# An antibody Fv against a bacterial GIY-YIG domain-containing protein

The starting design was an antibody Fv that sat across a helix and the adjoining strands of a bacterial GIY-YIG domain-containing protein. Nothing was assayed: all structures and effects on binding were computed.

Target sequence: MDKSAIKKAYKHTKQPMGVYRIRNSQNDKVFIGFATDLPARFNRHKAELKFGSHRNSELQGIWNSFGESAFEFEILDVLDHEKNTQASPVEELHVLAEMWFQKLKKTGDSIVYLKNG

Starting design: VH: EVQLQESGPSLVKPSQTLSLTCSVTGDSSTNEIWSWIRKFPGNKLEYMGYIYGERITYYHPSLKSRISITRDTSKNQYYLQLNSVTTEDTATYYCASDLIDVWGAGTTVTVSS VL: DIVLTQSPATLSVTPGDSVSLSCRASQSVHKELHWYQQKSHESPRLLIKYASRLESGIPSRFSGSGSGTDFTLSINSVETEDFGMYFCQQEYGRQQTFGGGTKLEIK

Structure prediction before any mutation:
């Protein structure tokens, strides 16, 4: 594969942006957030939790107590920002995440919004 | 105490644009998710999409190229436009609030020559 | 897409019978599943939300159970006003889908 084909492949590997949920299967605790690169954000969460350095002390504590196998990382919604819009991707992601936060509060689960996307 | 009522044509010719209005009365939140759903002959339901706030929309992938959901806050109305209709778009159309918690009465649209 | 499969397609019963309607999801929707009733010429009416939460104003003879992929709507002692269509609907993420419905009809 030549350099031109490699560059073209990278151009077409755009990662999804959107709203996500971290769910613990052992209790009703749910963490919600957003990211401009969802796969990278999931990997960062997992790496920080495994290292013990996660900024959210509640999530870190639950992770330490229940272990990785108790957690699911789920995409709730994907933002189609490539359309011509007047808002930045982060502004739209924040609005979309707030929508999902308010909607998920109705389930009765304990919901934590990870606002520092 | 939110009430929803759909209005628009009952007959549309193929290739035309279907335009429907959802009129909202009663006390409603500006933060609600406003949806359109349709029910085909044979009782199959399809979620068409939503609008939230001023500009956040979601559309069913099969409709994305020809659907538009918009709002007019001053009239407390929400709109569905479906372009290039075919006979397969014959259905009863419902608007709904809070995603799909509260439904309008529905309006039947026939697409026929 | 999350496919919801309802069974049976038709259920014929006598008033006073107790019945159960099934909804199966192609992947886990946790508890984010709702049940609706639709009678002829009416809009759908929410009965049960989040698998088991009875909606205000719905008779207590209706109940729901399940989580993950298998869900049940139960009607204890069917009354004549209960005949009609019943749909399940999942709210797991933005792609909402409905089951094909179960028709509850008089025997």
């Amino acid at each position: 594969m030549d350099k031109s084909a490699i560059k073209k492949a990278y151009k077409h590997t755009k990662q999804p942006m959107g709203v996500y949920r971290i769910r613990n299967s052992q209790n009703d605790k749910v963490f919600i957030g957003f990211a401009t690169d969802l796969p990278a954000r999931f990997n960062r969460h997992k790496a920080e939790l495994k290292f013990g350095s996660h900024r959210n002390s509640e999530l870190q504590g639950i992770w330490n107590s229940f272990g990785e196998s108790a957690f699911e990382f789920e995409i709730l919604d994907v933002l189609d920002h490539e359309k011509n819009t007047q808002a930045s991707p982060v502004e739209e992601l924040h609005v979309l995440a707030e929508m999902w936060f308010q909607k998920l509060k109705k389930t009765g689960d304990s919901i934590v919004y990870l606002k520092n996307g | 105490e939110v009430q929803l009522q759909e209005s628009g044509p009952s007959l549309v010719k193929p290739s035309q644009t279907l335009s429907l209005t959802c009129s909202v009365t009663g006390d409603s939140s500006t933060n609600e998710i406003w949806s359109w759903i349709r029910k085909f002959p044979g009782n199959k339901l399809e979620y068409m999409g939503y609008i939230y706030g001023e500009r956040i929309t979601y559309y069913h992938p099969s409709l994305k190229s020809r659907i538009s959901i918009t709002r007019d806050t001053s009239k407390n109305q929400y709109y569905l436009q479906l372009n290039s209709v075919t006979t397969e778009d014959t259905a009863t159309y419902y608007c709904a609030s809070d995603l799909i918690d509260v439904w309008g009465a529905g309006t039947t649209v026939t697409v026929s020559s | 897409d999350i496919v919801l499969t309802q069974s049976p397609a038709t259920l014929s019963v006598t008033p006073g019978d107790s019945v159960s309607l099934s909804c199966r999801a192609s992947q886990s929707v946790h508890k984010e599943l709702h049940w609706y009733q639709q009678k002829s010429h009416e809009s759908p009416r929410l009965l049960i939300k989040y698998a088991s939460r009875l909606e205000s104003g719905i008779p207590s003879r209706f109940s729901g159970s399940g989580s993950g992929t298998d869900f049940t709507l139960s009607i204890n002692s069917v009354e004549t006003e209960d005949f009609g269509m019943y749909f399940c609907q999942q709210e797991y993420g933005r792609q909402q889908t409905f089951g094909g419905g179960t028709k509850l009809e008089i025997k």

Numbering is sequential along each chain. Binder residues are labelled heavy or light, and unlabelled residues are the target's.

Heavy Ile33, Tyr50, Tyr52 and Ile56 covered the helix at target residues Val95, Leu96 and Met99. Further along, light Glu91 paired with Lys103 and heavy Asp98 with Lys106. On the strands, light Glu32 paired with Arg21 and Arg23, light Tyr92 hydrogen-bonded to Glu74, and light Arg94 engaged Leu76 through Val78.

Each candidate was made from the best design so far, the incumbent, and its mutations were carried forward only if it replaced that design.

## The charged contacts of the helix and strands

Owing to heavy Arg55Ile and Ile56Arg with light Glu91Tyr and Gly93Ala, the complex was predicted to weaken greatly. No reliable pose emerged. The mutations removed the charges paired with Glu92 and Lys103 and put arginine beside hydrophobic Val95 and Leu96, but their effects could not be separated.

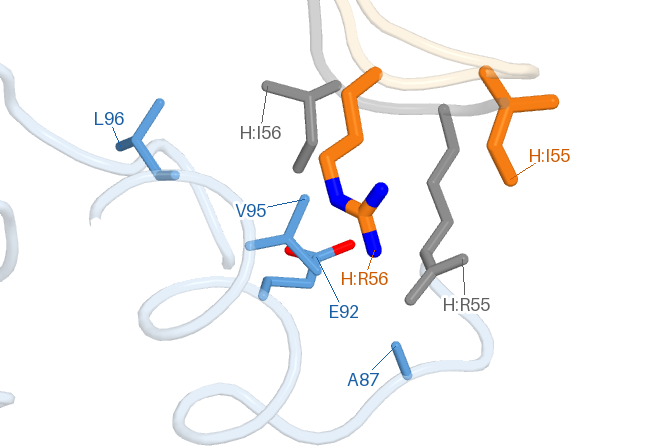
Heavy Ile56Arg and Arg55Ile, laid onto the earlier pose, with old side chains gray, new ones orange, and target Ala87, Glu92, Val95 and Leu96 blue. Dashes in these pictures mark polar contacts in a single prediction; the text goes by what most predictions agree on, which may be fewer bonds.

It seemed that light Glu32Gln and Arg94Lys left predicted affinity higher, and this candidate became the incumbent. Light Gln32 gave up two salt bridges and rested against Thr107, while light Lys94 kept the Asp77 bridge without the backbone hydrogen bonds. Relief of repulsion from Asp109, and a new hydrogen bond from light Tyr92 to Arg21, may have outweighed the losses.

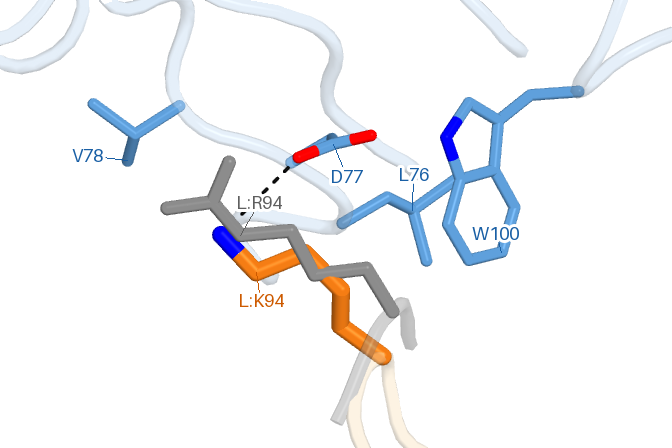
Light Arg94Lys beside target Leu76, Asp77, Val78 and Trp100.

When heavy Ile33Arg, Asp98Glu and Leu99Phe and light Lys94Leu were introduced into the incumbent, modelled binding was greatly weakened. Light Leu94 still touched Asp77 but could not pair with its charge, and heavy Arg33 set a charged side chain against nonpolar Met99. Either could have been costly.

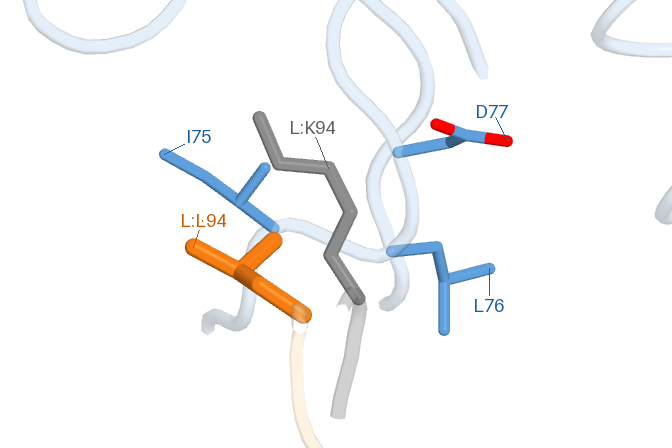
Light Lys94Leu near target Ile75, Leu76 and Asp77, with the old binder laid onto the new pose.

For this binder, heavy Tyr52Phe and Asp98Trp with light Gln32Arg and Tyr50Lys severely hindered predicted binding. The Fv could not be placed with confidence. Removing an acid and adding two bases plausibly suited the region around Arg21 and Lys106 poorly.

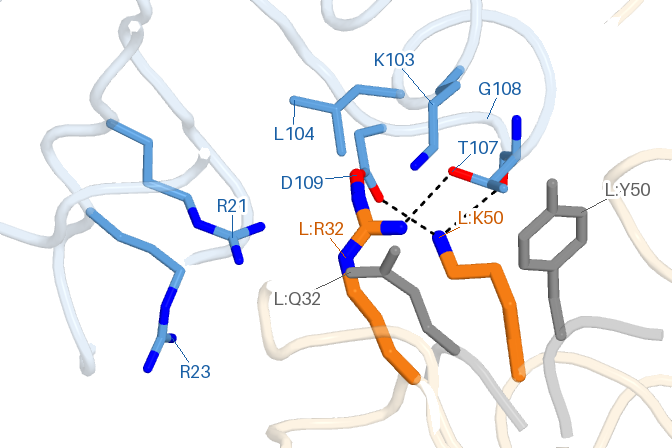
Light Gln32Arg and Tyr50Lys near target Arg21, Arg23, Lys103 and Thr107.

With heavy Leu99Met and light Glu91Lys, the modelled complex stayed about as stable as before, and the incumbent stood. Light Lys91 lost the Lys103 salt bridge, but heavy Asp98 switched from Lys106 to Lys103, and heavy Met99 lay against Gln102 and Lys103, perhaps compensating.

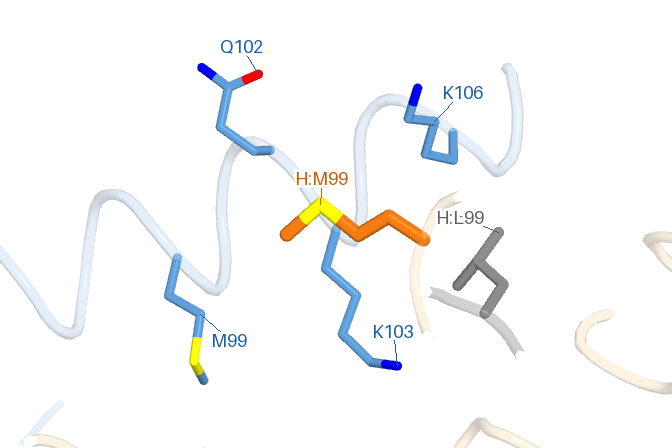
Heavy Leu99Met among target Met99, Gln102, Lys103 and Lys106.

## The strands and the third light-chain loop

It appeared that light Lys31Arg and Tyr92Asn left computed affinity lower. Light residue 31 made no lasting contact in either form, whereas the shorter light Asn92 lost the hydrogen bonds to Arg21 and Glu74, making it the likelier cause.

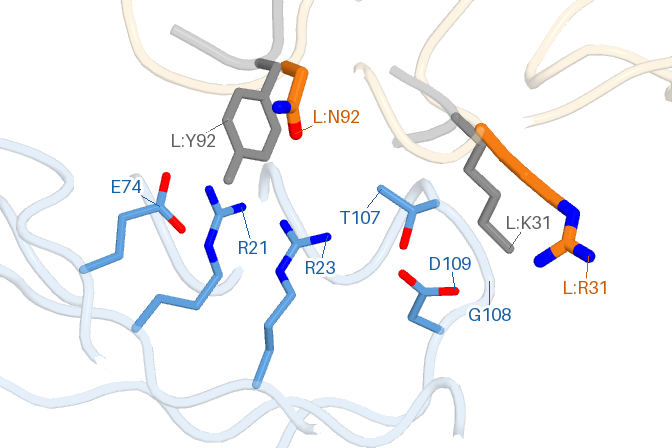
Light Tyr92Asn and Lys31Arg near target Arg21, Arg23, Glu74 and Asp109.

When heavy Asp98Pro and Leu99Ile and light His30Tyr and Lys94Arg were introduced, predicted binding was much weakened. Both heavy positions lost hold of Lys106, and light Arg94 lay along the strand without bridging Asp77. A new hydrogen bond from light Tyr30 to Glu72 apparently could not compensate.

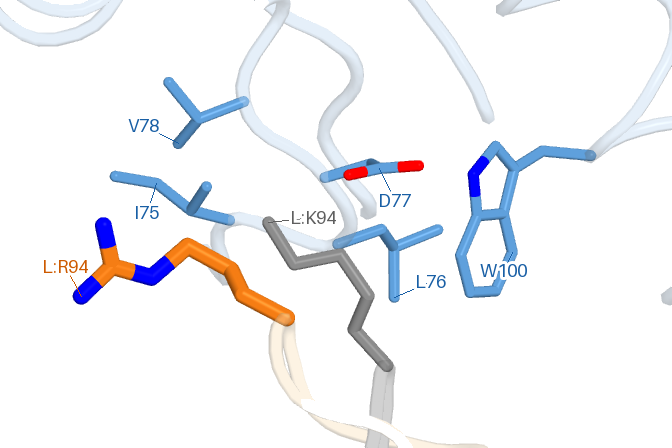
Light Lys94Arg beside target Leu76, Asp77, Val78 and Trp100.

For this Fv, heavy Tyr52Ala with light Glu91Gln, Tyr92Arg and Lys94Val strongly hindered modelled binding. The pose shifted, the small heavy Ala52 no longer reached Val95, and the neutral replacements at light 91 and 94 forfeited the salt bridges to Lys103 and Asp77.

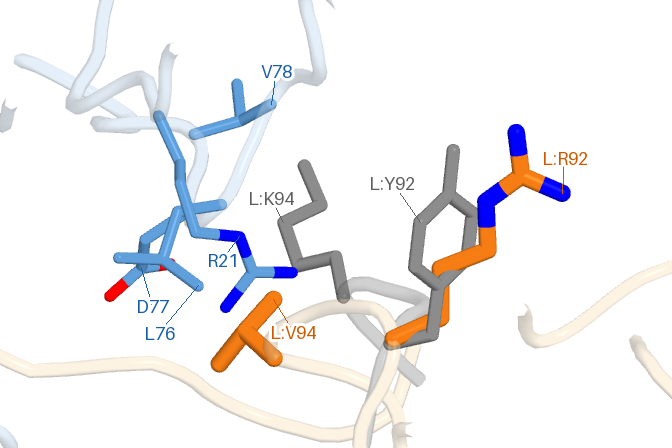
Light Tyr92Arg and Lys94Val near target Arg21, Leu76 and Asp77, with the old binder laid onto the new pose.

## The helix and its flanking loop

Owing to heavy Tyr52Trp and Ile56Val with light Tyr50Leu and Arg53Lys, the complex was expected to weaken greatly. No dependable pose remained to explain this, although the replaced residues had held the helix at both Val95 and Thr107.

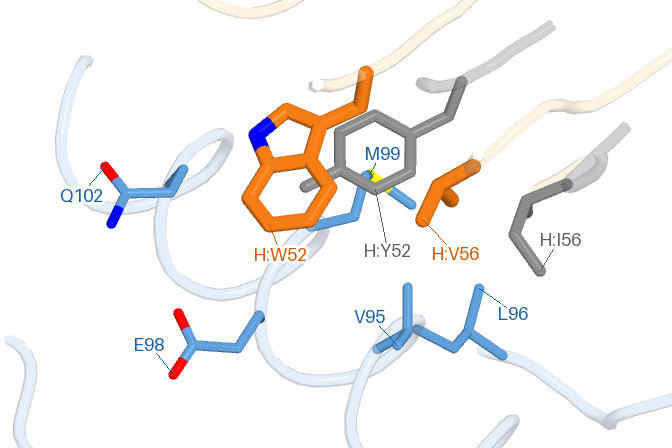
Heavy Tyr52Trp and Ile56Val near target Val95, Leu96 and Met99.

It seemed that heavy Asp101Glu with light Gln32Leu, Ala51Ile and Lys94Arg left predicted affinity higher, and all four were carried forward. Light Leu32 lay against Lys103 as well as Thr107, and light Arg94 added a hydrogen bond to the Val78 backbone while bridging Asp77. These gains probably mattered most, since heavy Glu101 and light Ile51 made no persistent contact.

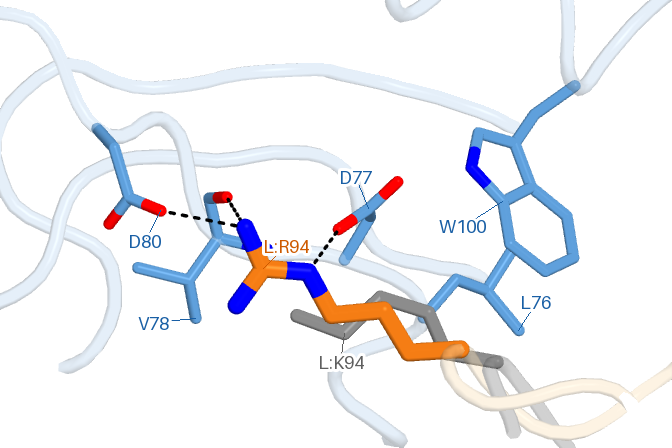
Light Lys94Arg beside target Leu76, Asp77, Val78 and Asp80.

When heavy Asp98Glu and light His30Asn, Leu32Arg and Tyr92Val entered the new incumbent, computed binding was sharply weakened. The pose was uncertain, but valine could not reproduce the tyrosine's hydrogen bonds, and light Arg32 again brought positive charge toward a basic surface.

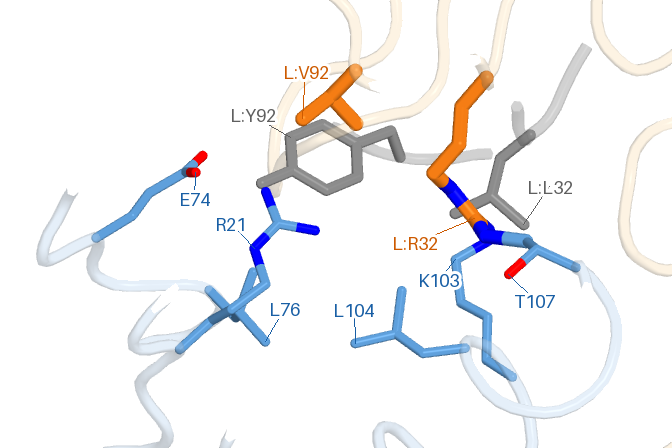
Light Tyr92Val and Leu32Arg near target Arg21, Glu74, Lys103 and Thr107.

For this binder, heavy Tyr50Ala with light Lys31Arg, Glu91Gln and Tyr92Lys greatly hindered predicted binding. No trustworthy placement was found. Losing two aromatic rings, one on Met99 and one across Arg21, Glu74 and Leu76, was a plausible cause.

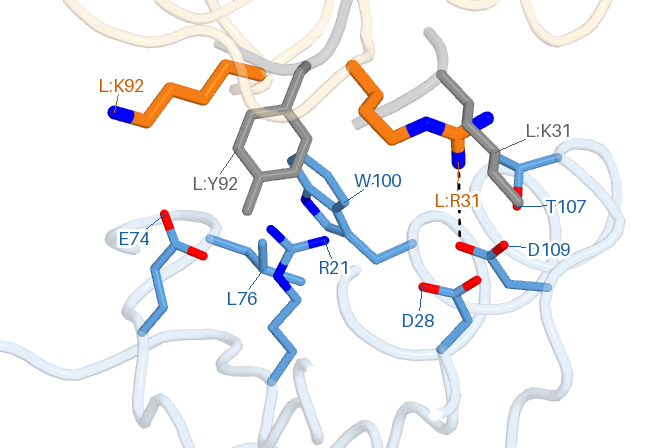
Light Tyr92Lys and Lys31Arg near target Arg21, Glu74, Leu76 and Asp109.

Owing to heavy Ile56Leu with light Lys31Gly, Glu91Ser and Arg94Ser, the modelled complex weakened severely. Its geometry was unresolved, but light Gly31 and Ser94 lacked the charges that had paired with target Asp109 and Asp77.

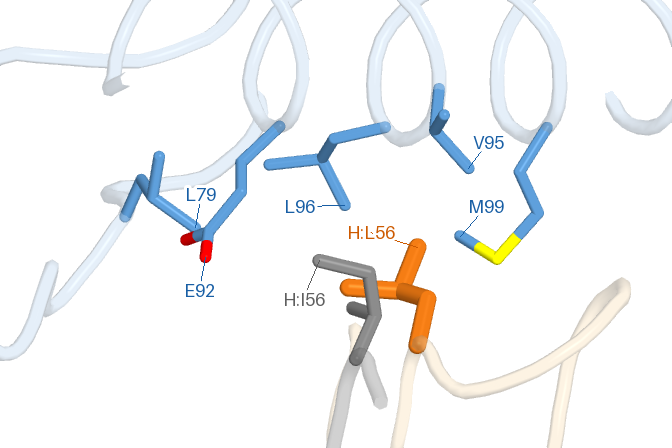
Heavy Ile56Leu near target Leu79, Glu92, Val95 and Leu96.

## The Arg21 and Glu74 patch and the Asp77 strand

It appeared that heavy Leu99Pro with light Leu32Tyr, Glu91Asp and Tyr92Arg left computed affinity higher, and this candidate took over as incumbent. Heavy Pro99 nestled against Lys103 and Lys106, where leucine had made no stable contact. Light Tyr32 hydrogen-bonded to Arg21, light Asp91 bridged Lys103, and light Arg92 paired with Glu74 despite lying near positively charged Arg21. No single mutation could be credited.

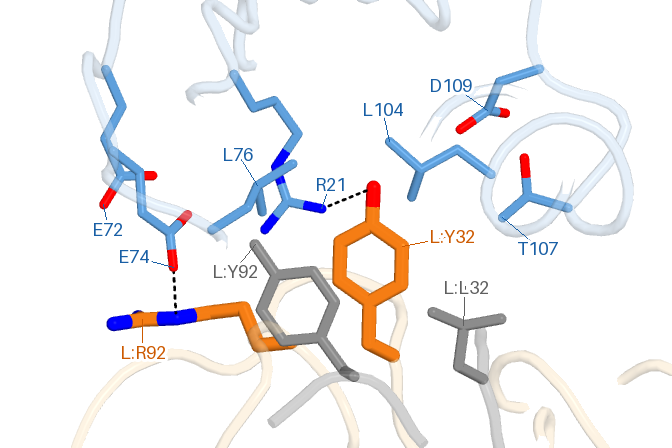
Light Tyr92Arg and Leu32Tyr near target Arg21, Glu72, Glu74 and Thr107.

When heavy Tyr50Trp and Tyr52Glu and light Arg53Ala and Arg94Tyr were introduced, predicted binding was greatly weakened. No convincing pose resulted. The two arginines had hydrogen-bonded to the target backbone, and glutamate was probably a poor match for Val95 and Met99.

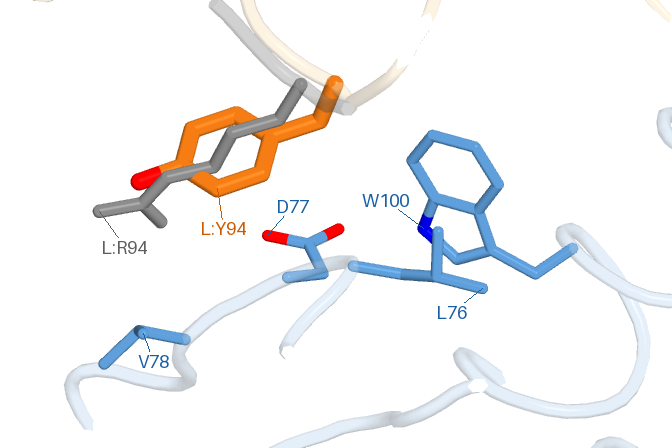
Light Arg94Tyr beside target Leu76, Asp77, Val78 and Trp100.

For this Fv, heavy Pro99Leu with light His30Arg, Arg92Tyr and Arg94Lys severely hindered modelled binding. Light Arg30 faced the like charge of Arg23, and light Tyr92 reduced the Glu74 salt bridge to a hydrogen bond. Light Lys94 lost the backbone bonds to Leu76 and Val78, and heavy Leu99 missed Lys106.

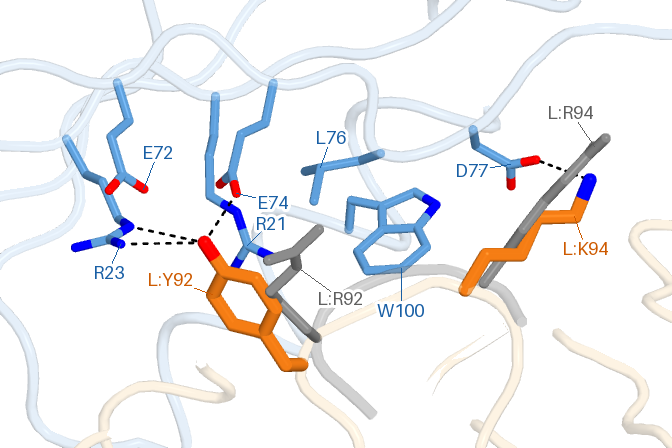
Light Arg94Lys and Arg92Tyr near target Arg21, Glu74, Leu76 and Asp77.

Owing to light His30Arg and Arg92Tyr alone, the complex was predicted to weaken. Light Arg30 bridged Glu72 but remained near Arg23, and the Glu74 bridge was again lost. The milder decline suggested that heavy Pro99, light Arg94 or both had limited the damage.

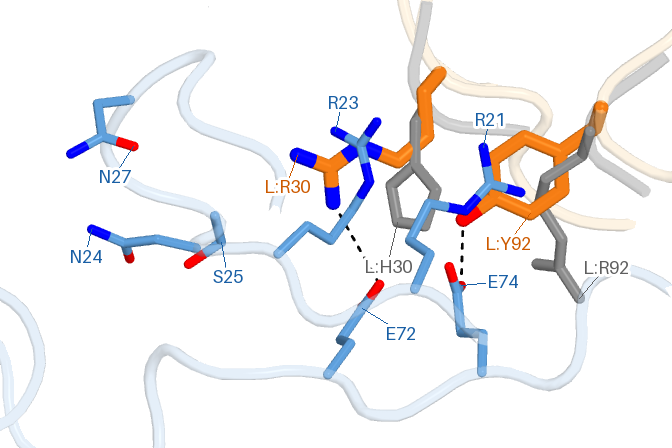
Light Arg92Tyr and His30Arg near target Arg21, Arg23, Glu72 and Glu74.

## The helix surface around Val95 and Lys103

It seemed that heavy Ile56Phe and light Asp91Trp left predicted affinity about where it was, so neither was kept. Heavy Phe56 spread over Leu79, Glu92, Val95 and Leu96, and light Trp91 over Lys103, Leu104 and Thr107. The added packing may only have offset the loss of a Lys103 salt bridge and of heavy Tyr52's contact with Val95.

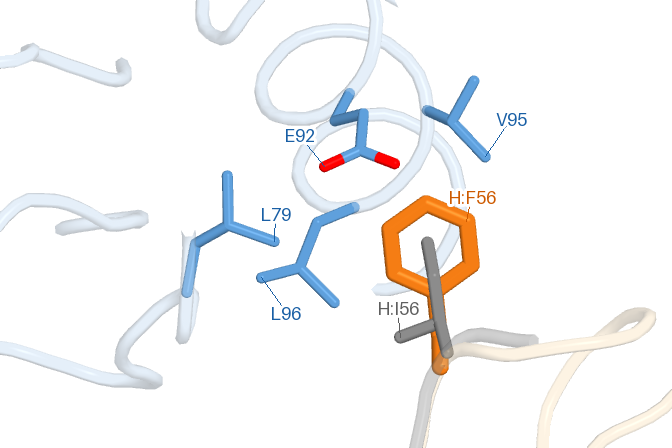
Heavy Ile56Phe among target Leu79, Glu92, Val95 and Leu96.

## The interface as a whole

The best design differed from the start by heavy Leu99Pro and Asp101Glu and light Glu32Tyr, Ala51Ile, Glu91Asp and Tyr92Arg. It was predicted to bind far better, through a confidently modelled interface.

Final design: VH: EVQLQESGPSLVKPSQTLSLTCSVTGDSSTNEIWSWIRKFPGNKLEYMGYIYGERITYYHPSLKSRISITRDTSKNQYYLQLNSVTTEDTATYYCASDPIEVWGAGTTVTVSS VL: DIVLTQSPATLSVTPGDSVSLSCRASQSVHKYLHWYQQKSHESPRLLIKYISRLESGIPSRFSGSGSGTDFTLSINSVETEDFGMYFCQQDRGRQQTFGGGTKLEIK

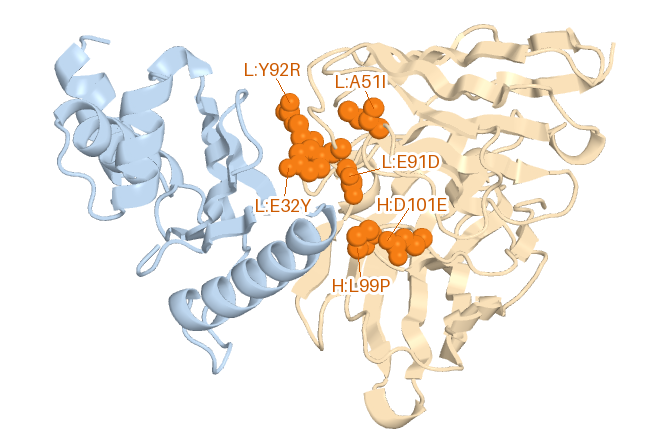
The final complex, with the target pale blue, the binder pale orange and side chains differing from the start as orange spheres.

On the helix, the predictions favored hydrophobic or aromatic residues at heavy 33, 50, 52 and 56 over Val95 and Met99. They favored aspartate and proline at heavy 98 and 99 near Lys103 and Lys106, with light Tyr50 and Arg53 holding the helix end. An acid at light 91 appeared dispensable, since lysine and tryptophan were each tolerated alongside a second mutation.

On the strands, they favored a base at light 94 for Asp77, especially arginine, which could also bond to the backbone. Light 92 suited tyrosine or, with the final neighbouring residues, arginine reaching Glu74. Light 32 suited an uncharged side chain, ultimately tyrosine against Arg21.

The predictions disfavored candidates that put arginine at light 30 or 32, removed the charge at light 94, or stripped the rings from heavy 50 or 52. Because mutations always came in groups, each of these preferences remained an inference.